The target was a putative metal-dependent protease of the PAD1/JAB1 superfamily from Cyanophyceae.

Target sequence: MQYLYTLDQDSIRELDDILSTDLVAKIYAQAHSSYPDECCGLLLKQGIRPCTNILNDLHKADPLTYPRNAAEGFVFSSEDALFLSKNINSDNPVKIIYHSHPDVGAYFSDEDKQNALFDGEPIYPVDHLVIDVQSSGVVCSKLFRFINGDYKLIAILPGNNDK

Starting minibinder sequence: MIVKYVIDPDNILKVDIDGKKSFTFDMEKNKNKAVIFELDGRDYLLVVRLDKDDEVKIKVEPLPEYN

Structure prediction before any mutation:
């Protein structure tokens, strides 16, 4: 993992524990298996919760309200959203929300920011991991943290697409 | 839906929704807090904020549903 923002050693150790090699491999497998659709999920202080992207179901049921499909965005199921909300301050809190970007690169878009913010501040005090996935595998992933009024790129993780 | 609130000098925010749901938040200035609740068979996201000017801001939105 390459850190691009100055973090103290305790913060670095916490991120290294959360983003263990085994958990990153699980996220990358989920992202690749979901391709060309976006995947989503949660990293906790300890462990992972792969989540369900329900945007295809929303699009099919109500295409006027939800004109995008799961290749173009993600929406947590109600069960996964409830888990996130209930586990912000629990004994094993959610630390990172992750989602994949099929073929478009690992950037935190204006739409991603709009969904994460209320009145210019994060709804949840969590980092965001965006996975750049292609048909051949994961190119890289990028970790974003809200710092001084905006999301900053704080780390880059290597992919599994060895080409 | 009718949302009422009071906040005290210790930044304890109490929110009432339709007289049916009540929430208490220990607010930090310029930060959001959120909870998901059920009302009349539907799930909602409540987000609350105490801004730097001590103004309370509140959003309530239903969670996405299909079927």
């Amino acid at each position: 993992m390459q850190y691009l923002y100055t973090l103290d050693q305790d913060s670095i150790r916490e991120l290294d524990d959360i983003l263990s090699t085994d958990l990153v491999a699980k996220i990358y497998a989920q992202a690749h298996s979901s391709y060309p659709d976006e995947c989503c999920g949660l990293l906790l202080k300890q462990g992972i919760r792969p989540c369900t992207n329900i945007l295809n179901d929303l699009h099919k049921a109500d295409p006027l309200t939800y004109p995008r499909n799961a290749a173009e965005g993600f929406v947590f199921s109600s069960e996964d959203a409830l888990f996130l909300s209930k586990n912000i301050n629990s004994d094993n809190p959610v630390k990172i929300i992750y989602h994949s970007h099929p073929d478009v690169g690992a950037y935190f878009s204006d739409e991603d920011k709009q969904n994460a913010l209320f009145d210019g501040e994060p709804i949840y005090p969590v980092d965001h991991l965006v996975i750049d996935v292609q048909s051949s595998g994961v190119v890289c992933s990028k970790l974003f943290r809200f710092i001084n009024g905006d999301y900053k790129l704080i780390a880059i993780l290597p992919g599994n697409n060895d080409k | 839906m009718i949302v009422k609130y009071v906040i005290d000098p210790d930044n304890i925010l109490k929110v009432d929704i339709d007289g049916k749901k009540s929430f208490t938040f220990d607010m930090e200035k310029n930060k959001n807090k959120a909870v998901i609740f059920e009302l009349d068979g539907r799930d909602y996201l409540l987000v609350v904020r105490l801004d730097k000017d001590d103004e309370v801001k509140i959003k309530v939105e239903p969670l996405p549903e299909y079927n």

All structures here were computed, not measured, so read every effect on binding as a prediction.

The first design made R49T, L63Y and E65M in the starting binder, and predicted affinity decreased sharply. On strand 5, R49 had lain against target F118, D119 and E121, forming a salt bridge with D119. The short, neutral threonine held no lasting contact. In the C-terminal loop, Y63 exchanged leucine's packing on target S78 for a hydrogen bond to the F76 backbone, while M65 reached target Y66, V75 and N115. These new contacts belonged to a different pose and brought no net benefit, so the starting binder remained the parent.

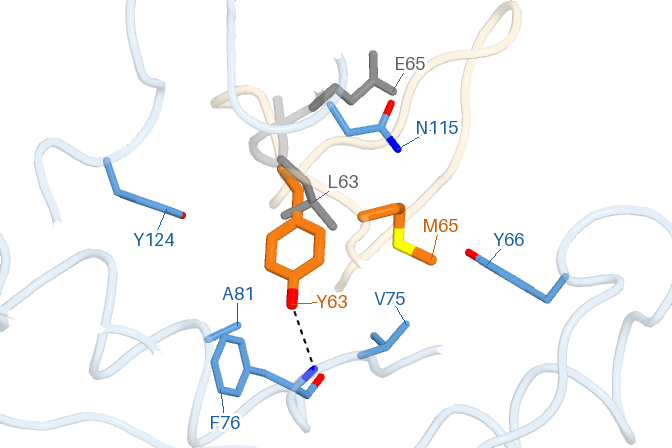
L63Y and E65M near target Y66, V75, F76 and N115, with the old binder laid onto the new pose; old side chains are gray, new ones orange and target residues blue. Only one of the repeated predictions is pictured each time, with dashes for its possible hydrogen bonds; the text follows the consensus of the predictions, so the two can differ.

With I36V, K57Y and E65D, the design was a much poorer predicted binder. V36, on strand 4, preserved isoleucine's packing against target helix residues A81, L82 and S85, along with the backbone hydrogen bond to S85. Binder residue 65 only grazed target L58 in either form. The clearest change was on strand 6, where Y57 still lay against target F118 and D119 but could not replace lysine's salt bridge to D119. That loss was a plausible cause.

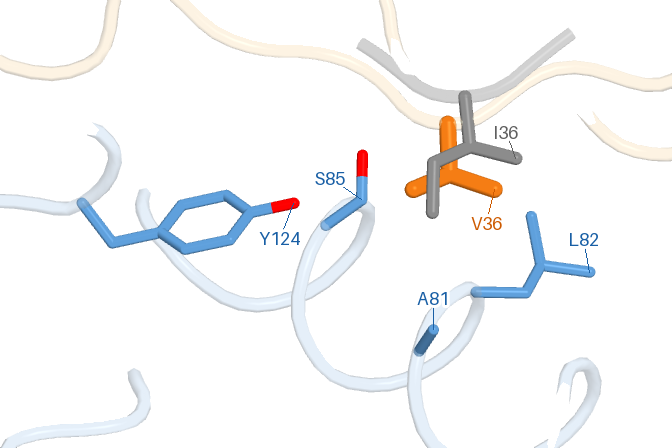
I36V beside target A81, L82 and S85.

Combining K57Y with L63R and Y66F gave a design expected to be a far weaker binder. No reliable pose emerged, leaving only the parent's contacts to reason from. The K57 charge was again removed, and a new charge replaced the leucine resting on target S78. Binder Y66, which had packed against target I54, D57 and L58, lost just its hydroxyl.

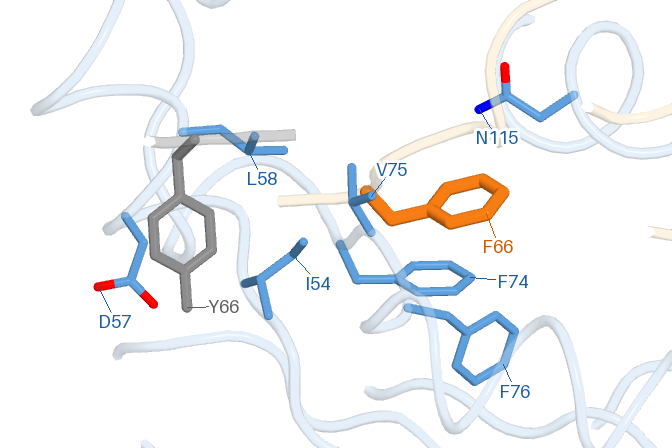
Y66F near target I54, D57 and L58, with the variant laid onto the parent's pose.

The pair I36A and L63K was predicted to bind much more weakly, and the model could not place it with confidence. Alanine offers little to cover target A81, L82 and S85, and lysine put a charge where L63 had met target S78. Both substitutions may have eroded nonpolar packing along the same helix.

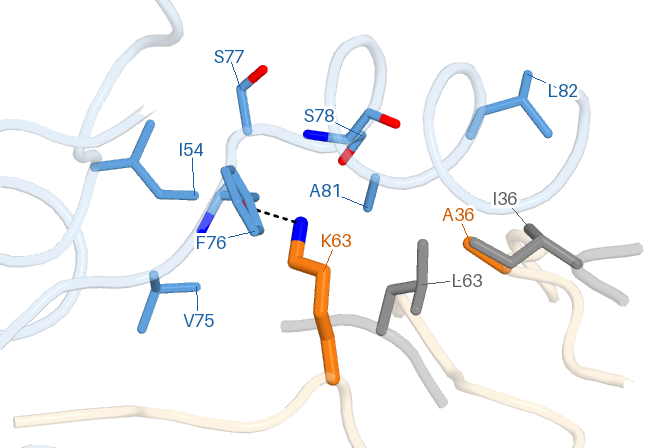
L63K and I36A near target S78, A81 and L82.

Next came K59F and L63M, a design greatly inferior by the score. Binder K59, on strand 6, had packed against target F118. An aromatic partner for that ring seems reasonable, as does methionine in place of leucine, yet the pose became uncertain. The contacts did not explain why.

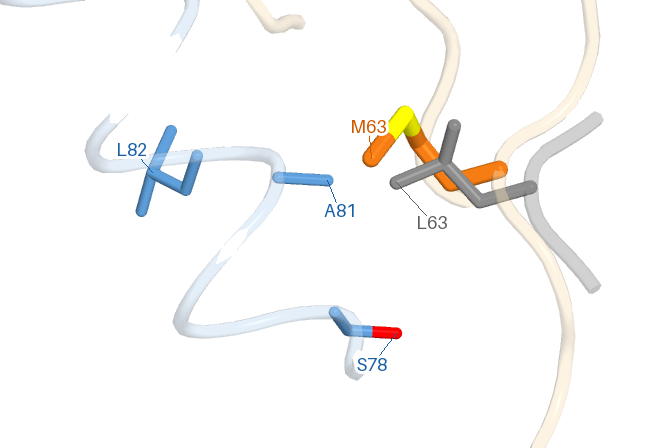
L63M near target S78, A81 and L82.

When N32A and V47S were introduced, predicted affinity increased. N32, on strand 4, had hydrogen-bonded to the backbone of target F118, E121 and P122 and had also touched I123; alanine retained only packing on E121. On strand 5, S47 kept valine's contact with target F118 but lost I123. Meanwhile, binder A34 gained packing on target I123, and binder R49 gained a hydrogen bond to the D119 backbone. The smaller side chains may have let the sheet settle closer to this target loop, a reminder that removing hydrogen bonds need not hurt a design. This became the parent.

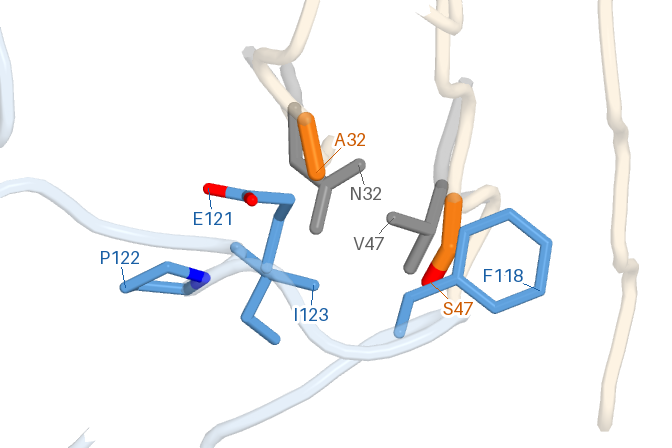
N32A and V47S beside target F118, E121, P122 and I123.

A design carrying K33L, I58R and E65D was a far poorer predicted binder and had no dependable pose. All three binder positions had been marginal to the interface: K33 brushed target I123, I58 brushed F118, and E65 brushed L58. Lost contacts therefore explained little. Placing a charge at a hydrophobic strand position such as 58 might instead have disturbed the binder's fold.

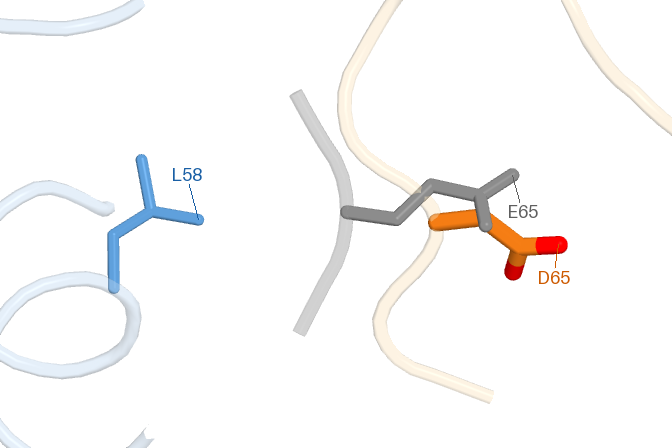
E65D near target L58, with the variant laid onto the parent's pose.

Substituting A32Y and I36F lowered predicted affinity greatly and left the placement unresolved. Both put aromatic rings on strand 4, where A32 had met target E121 and I36 had met A81, L82 and S85. Crowding was a reasonable inference, though either ring could have been responsible.

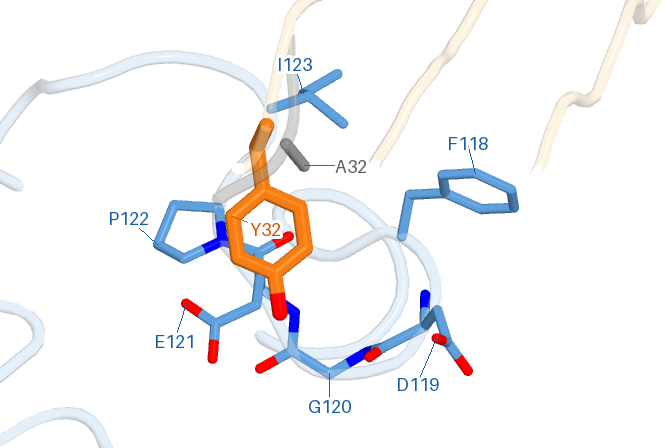
A32Y by the target loop from F118 to I123, with the variant laid onto the parent's pose.

After K57E and E65P, the design was expected to be a much weaker binder. The model found no convincing pose. Glutamate replaced the salt-bridge partner of target D119 with a like charge, which would be expected to repel it. Proline may also have constrained the binder's terminal loop.

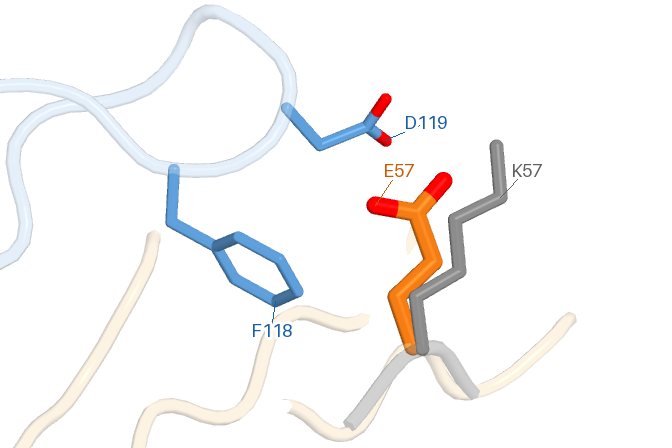
K57E beside target F118 and D119, with the variant laid onto the parent's pose.

The design with L45H and L63T proved far inferior by the score, with no trustworthy complex. L45, on strand 5, had lain at the fringe of target I123 and Y124, and L63 had rested on S78. Exchanging both leucines for more polar residues may have weakened packing at the interface or within the binder.

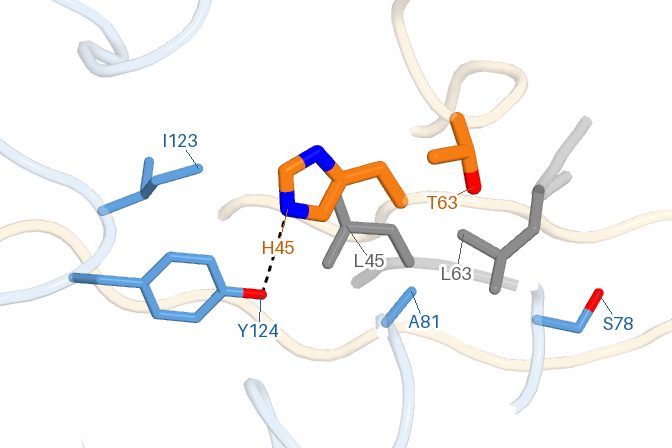
L45H and L63T near target S78, A81, I123 and Y124.

For A34G and K59E, predicted affinity fell steeply. On strand 4, A34 had packed against target I123 and Y124. The binder now adopted another pose, in which G34 made a backbone hydrogen bond with target V139 and E59 had no persistent contact in place of lysine's with F118. Glycine removes a packing methyl group and tends to loosen strands, while glutamate probably suited the acidic surroundings of target F118 poorly.

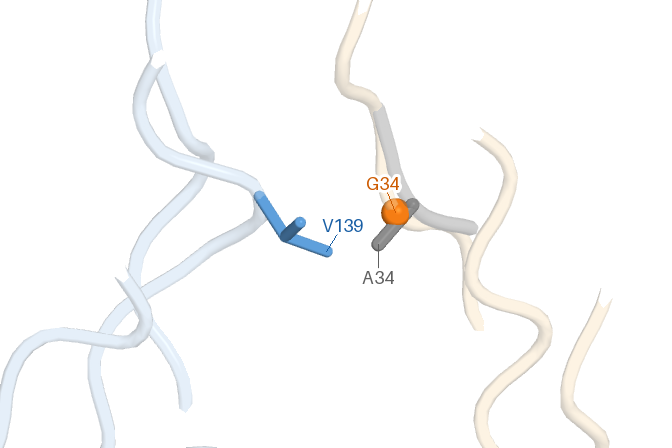
A34G near target V139, with the old binder laid onto the new pose.

Together, D43Y, K59L and L63S produced a design predicted to bind far more weakly. On strand 5, Y43 packed against target S78, which aspartate had scarcely reached, and L59 kept the contact with target F118. However, S63 no longer held S78. The losses also spread: binder P64 and Y66 both left target L58, and binder R49 lost a salt bridge with target E121. This suggested that L63 had helped position the terminal loop.

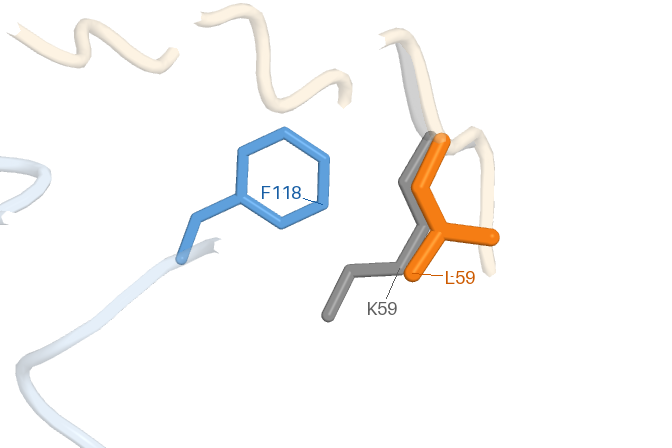
K59L beside target F118.

D43Y appeared again with R49S and K59R, and this design was a better predicted binder. Y43 covered target S78 and L82, while binder L63 remained in place and binder P64 gained packing on target Y66. R59 preserved both the positive charge and the contact with target F118. S49 gave up arginine's salt bridges to target D119 and E121 but still touched F118 and hydrogen-bonded to D119, so a charge at 49 was not essential. Better coverage of the helix may have outweighed that loss. All three substitutions passed into the new parent.

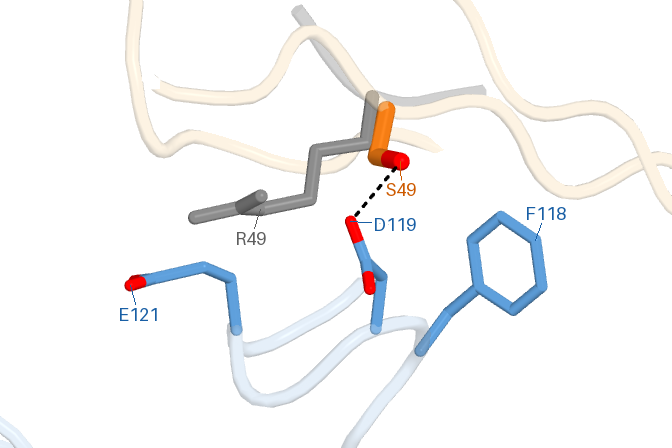
R49S beside target F118, D119 and E121.

Introducing A32K and A34E caused a large decrease in predicted affinity, and no pose was well supported. In the parent, A32 touched target E121, while A34 packed on target I123 and Y124 and formed a backbone-to-backbone hydrogen bond with I123. Long, charged side chains probably obstructed that close approach, even though lysine could in principle pair with E121.

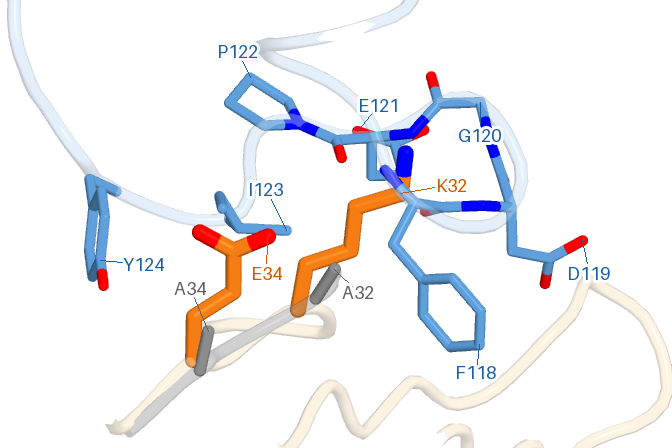
A34E and A32K by target F118 to Y124, with the variant laid onto the parent's pose.

The A32S and P64L design was expected to be a considerably weaker binder, and its position on the target was uncertain. Serine added only a hydroxyl near target E121. Leucine replaced a proline that had nestled among target L58, Y66 and V75 while restricting the binder's loop backbone. Losing that shape was a plausible explanation, although serine could not be excluded.

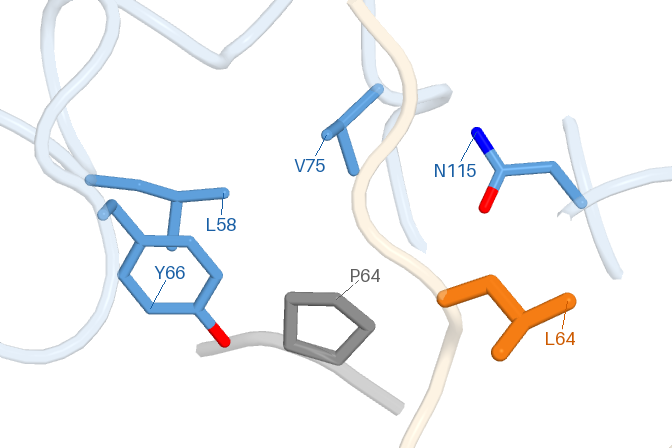
P64L near target L58, Y66 and V75, with the variant laid onto the parent's pose.

With N30D, A32E and L45V in place, the design was markedly inferior by the score and could not be reliably placed. Binder residues 30 and 32, both on strand 4, had lain near target E121, so two added carboxylates were likely to meet repulsion. Valine also shortened a side chain at the edge of target I123 and Y124.

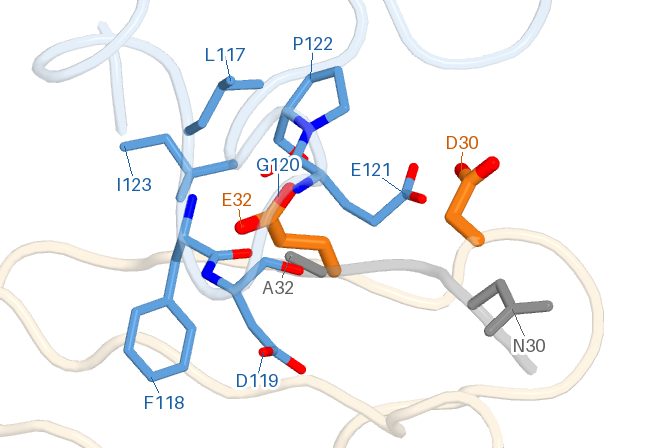
A32E and N30D near target D119 and E121, with the variant laid onto the parent's pose.

The combination of I36V, S49K and Y66V was predicted to bind more tightly. K49 restored a salt bridge to target D119, hydrogen-bonded to its backbone, and packed on F118 and E121. V36 again preserved the contacts with target A81, L82 and S85. Binder V66 lost target I54 but kept D57 and L58. Renewed charge pairing was the most evident gain, although its effect was not isolated. This design became the parent.

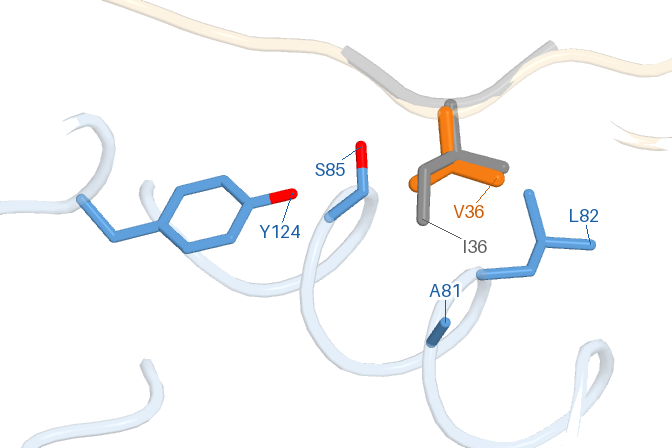
I36V against target A81, L82 and S85.

K57E, R59W and V66N yielded a much poorer predicted binder. E57 lost the salt bridge to target D119, and neither it nor W59 stayed in contact with the target. In a changed pose, binder N66 left target D57 and L58 for the T6 backbone and L7. Removing two positive charges and adding a negative one beside an acidic loop probably disfavored the earlier arrangement, and the parent was retained.

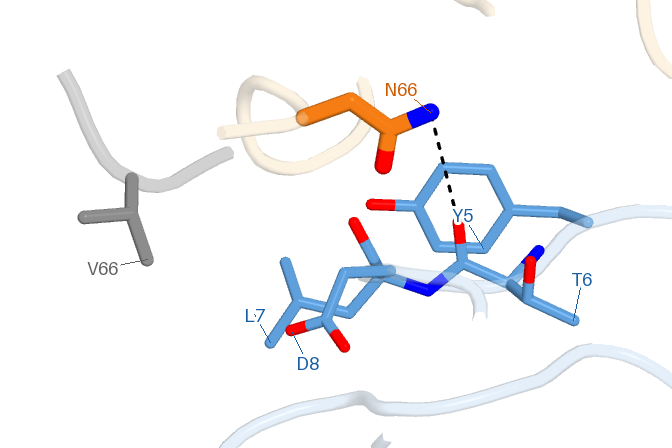
V66N near target T6 and L7, with the old binder laid onto the new pose.

The best design overall was the one that added I36V, S49K and Y66V. It differed from the start by N32A, I36V, D43Y, V47S, R49K, K59R and Y66V, and was a far better predicted binder with a confidently modeled interface.

Final sequence: MIVKYVIDPDNILKVDIDGKKSFTFDMEKNKAKAVVFELDGRYYLLSVKLDKDDEVKIRVEPLPEVN

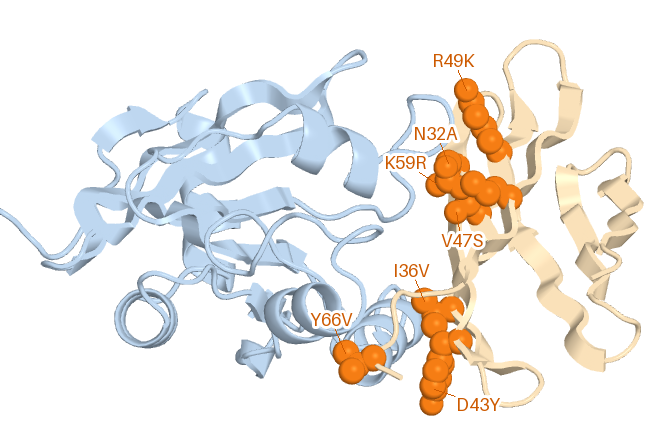
The final complex, with the target pale blue, the binder pale orange and side chains that differ from the start as orange spheres.

Because substitutions always came in groups, the preferences at individual positions remained inferences. Against the target loop from F118 to Y124, the predictions favored small residues at binder positions 32, 34 and 47, with alanine at the first two and serine at the third. They also favored positive side chains around target F118 and D119: lysine at 57, lysine or arginine at 59, and lysine at 49, where serine was tolerated too.

Against the target helix from S78 to S85, the predictions favored valine or isoleucine at binder position 36, tyrosine at 43 and leucine at 63. Binder P64 supplied packing on target L58, Y66 and V75, and valine sufficed at binder position 66. The changes to avoid, by these predictions, were acidic residues facing target D119 and E121, bulky or charged residues at binder positions 32 and 34, glycine at 34, and replacement of binder K57, L63 or P64.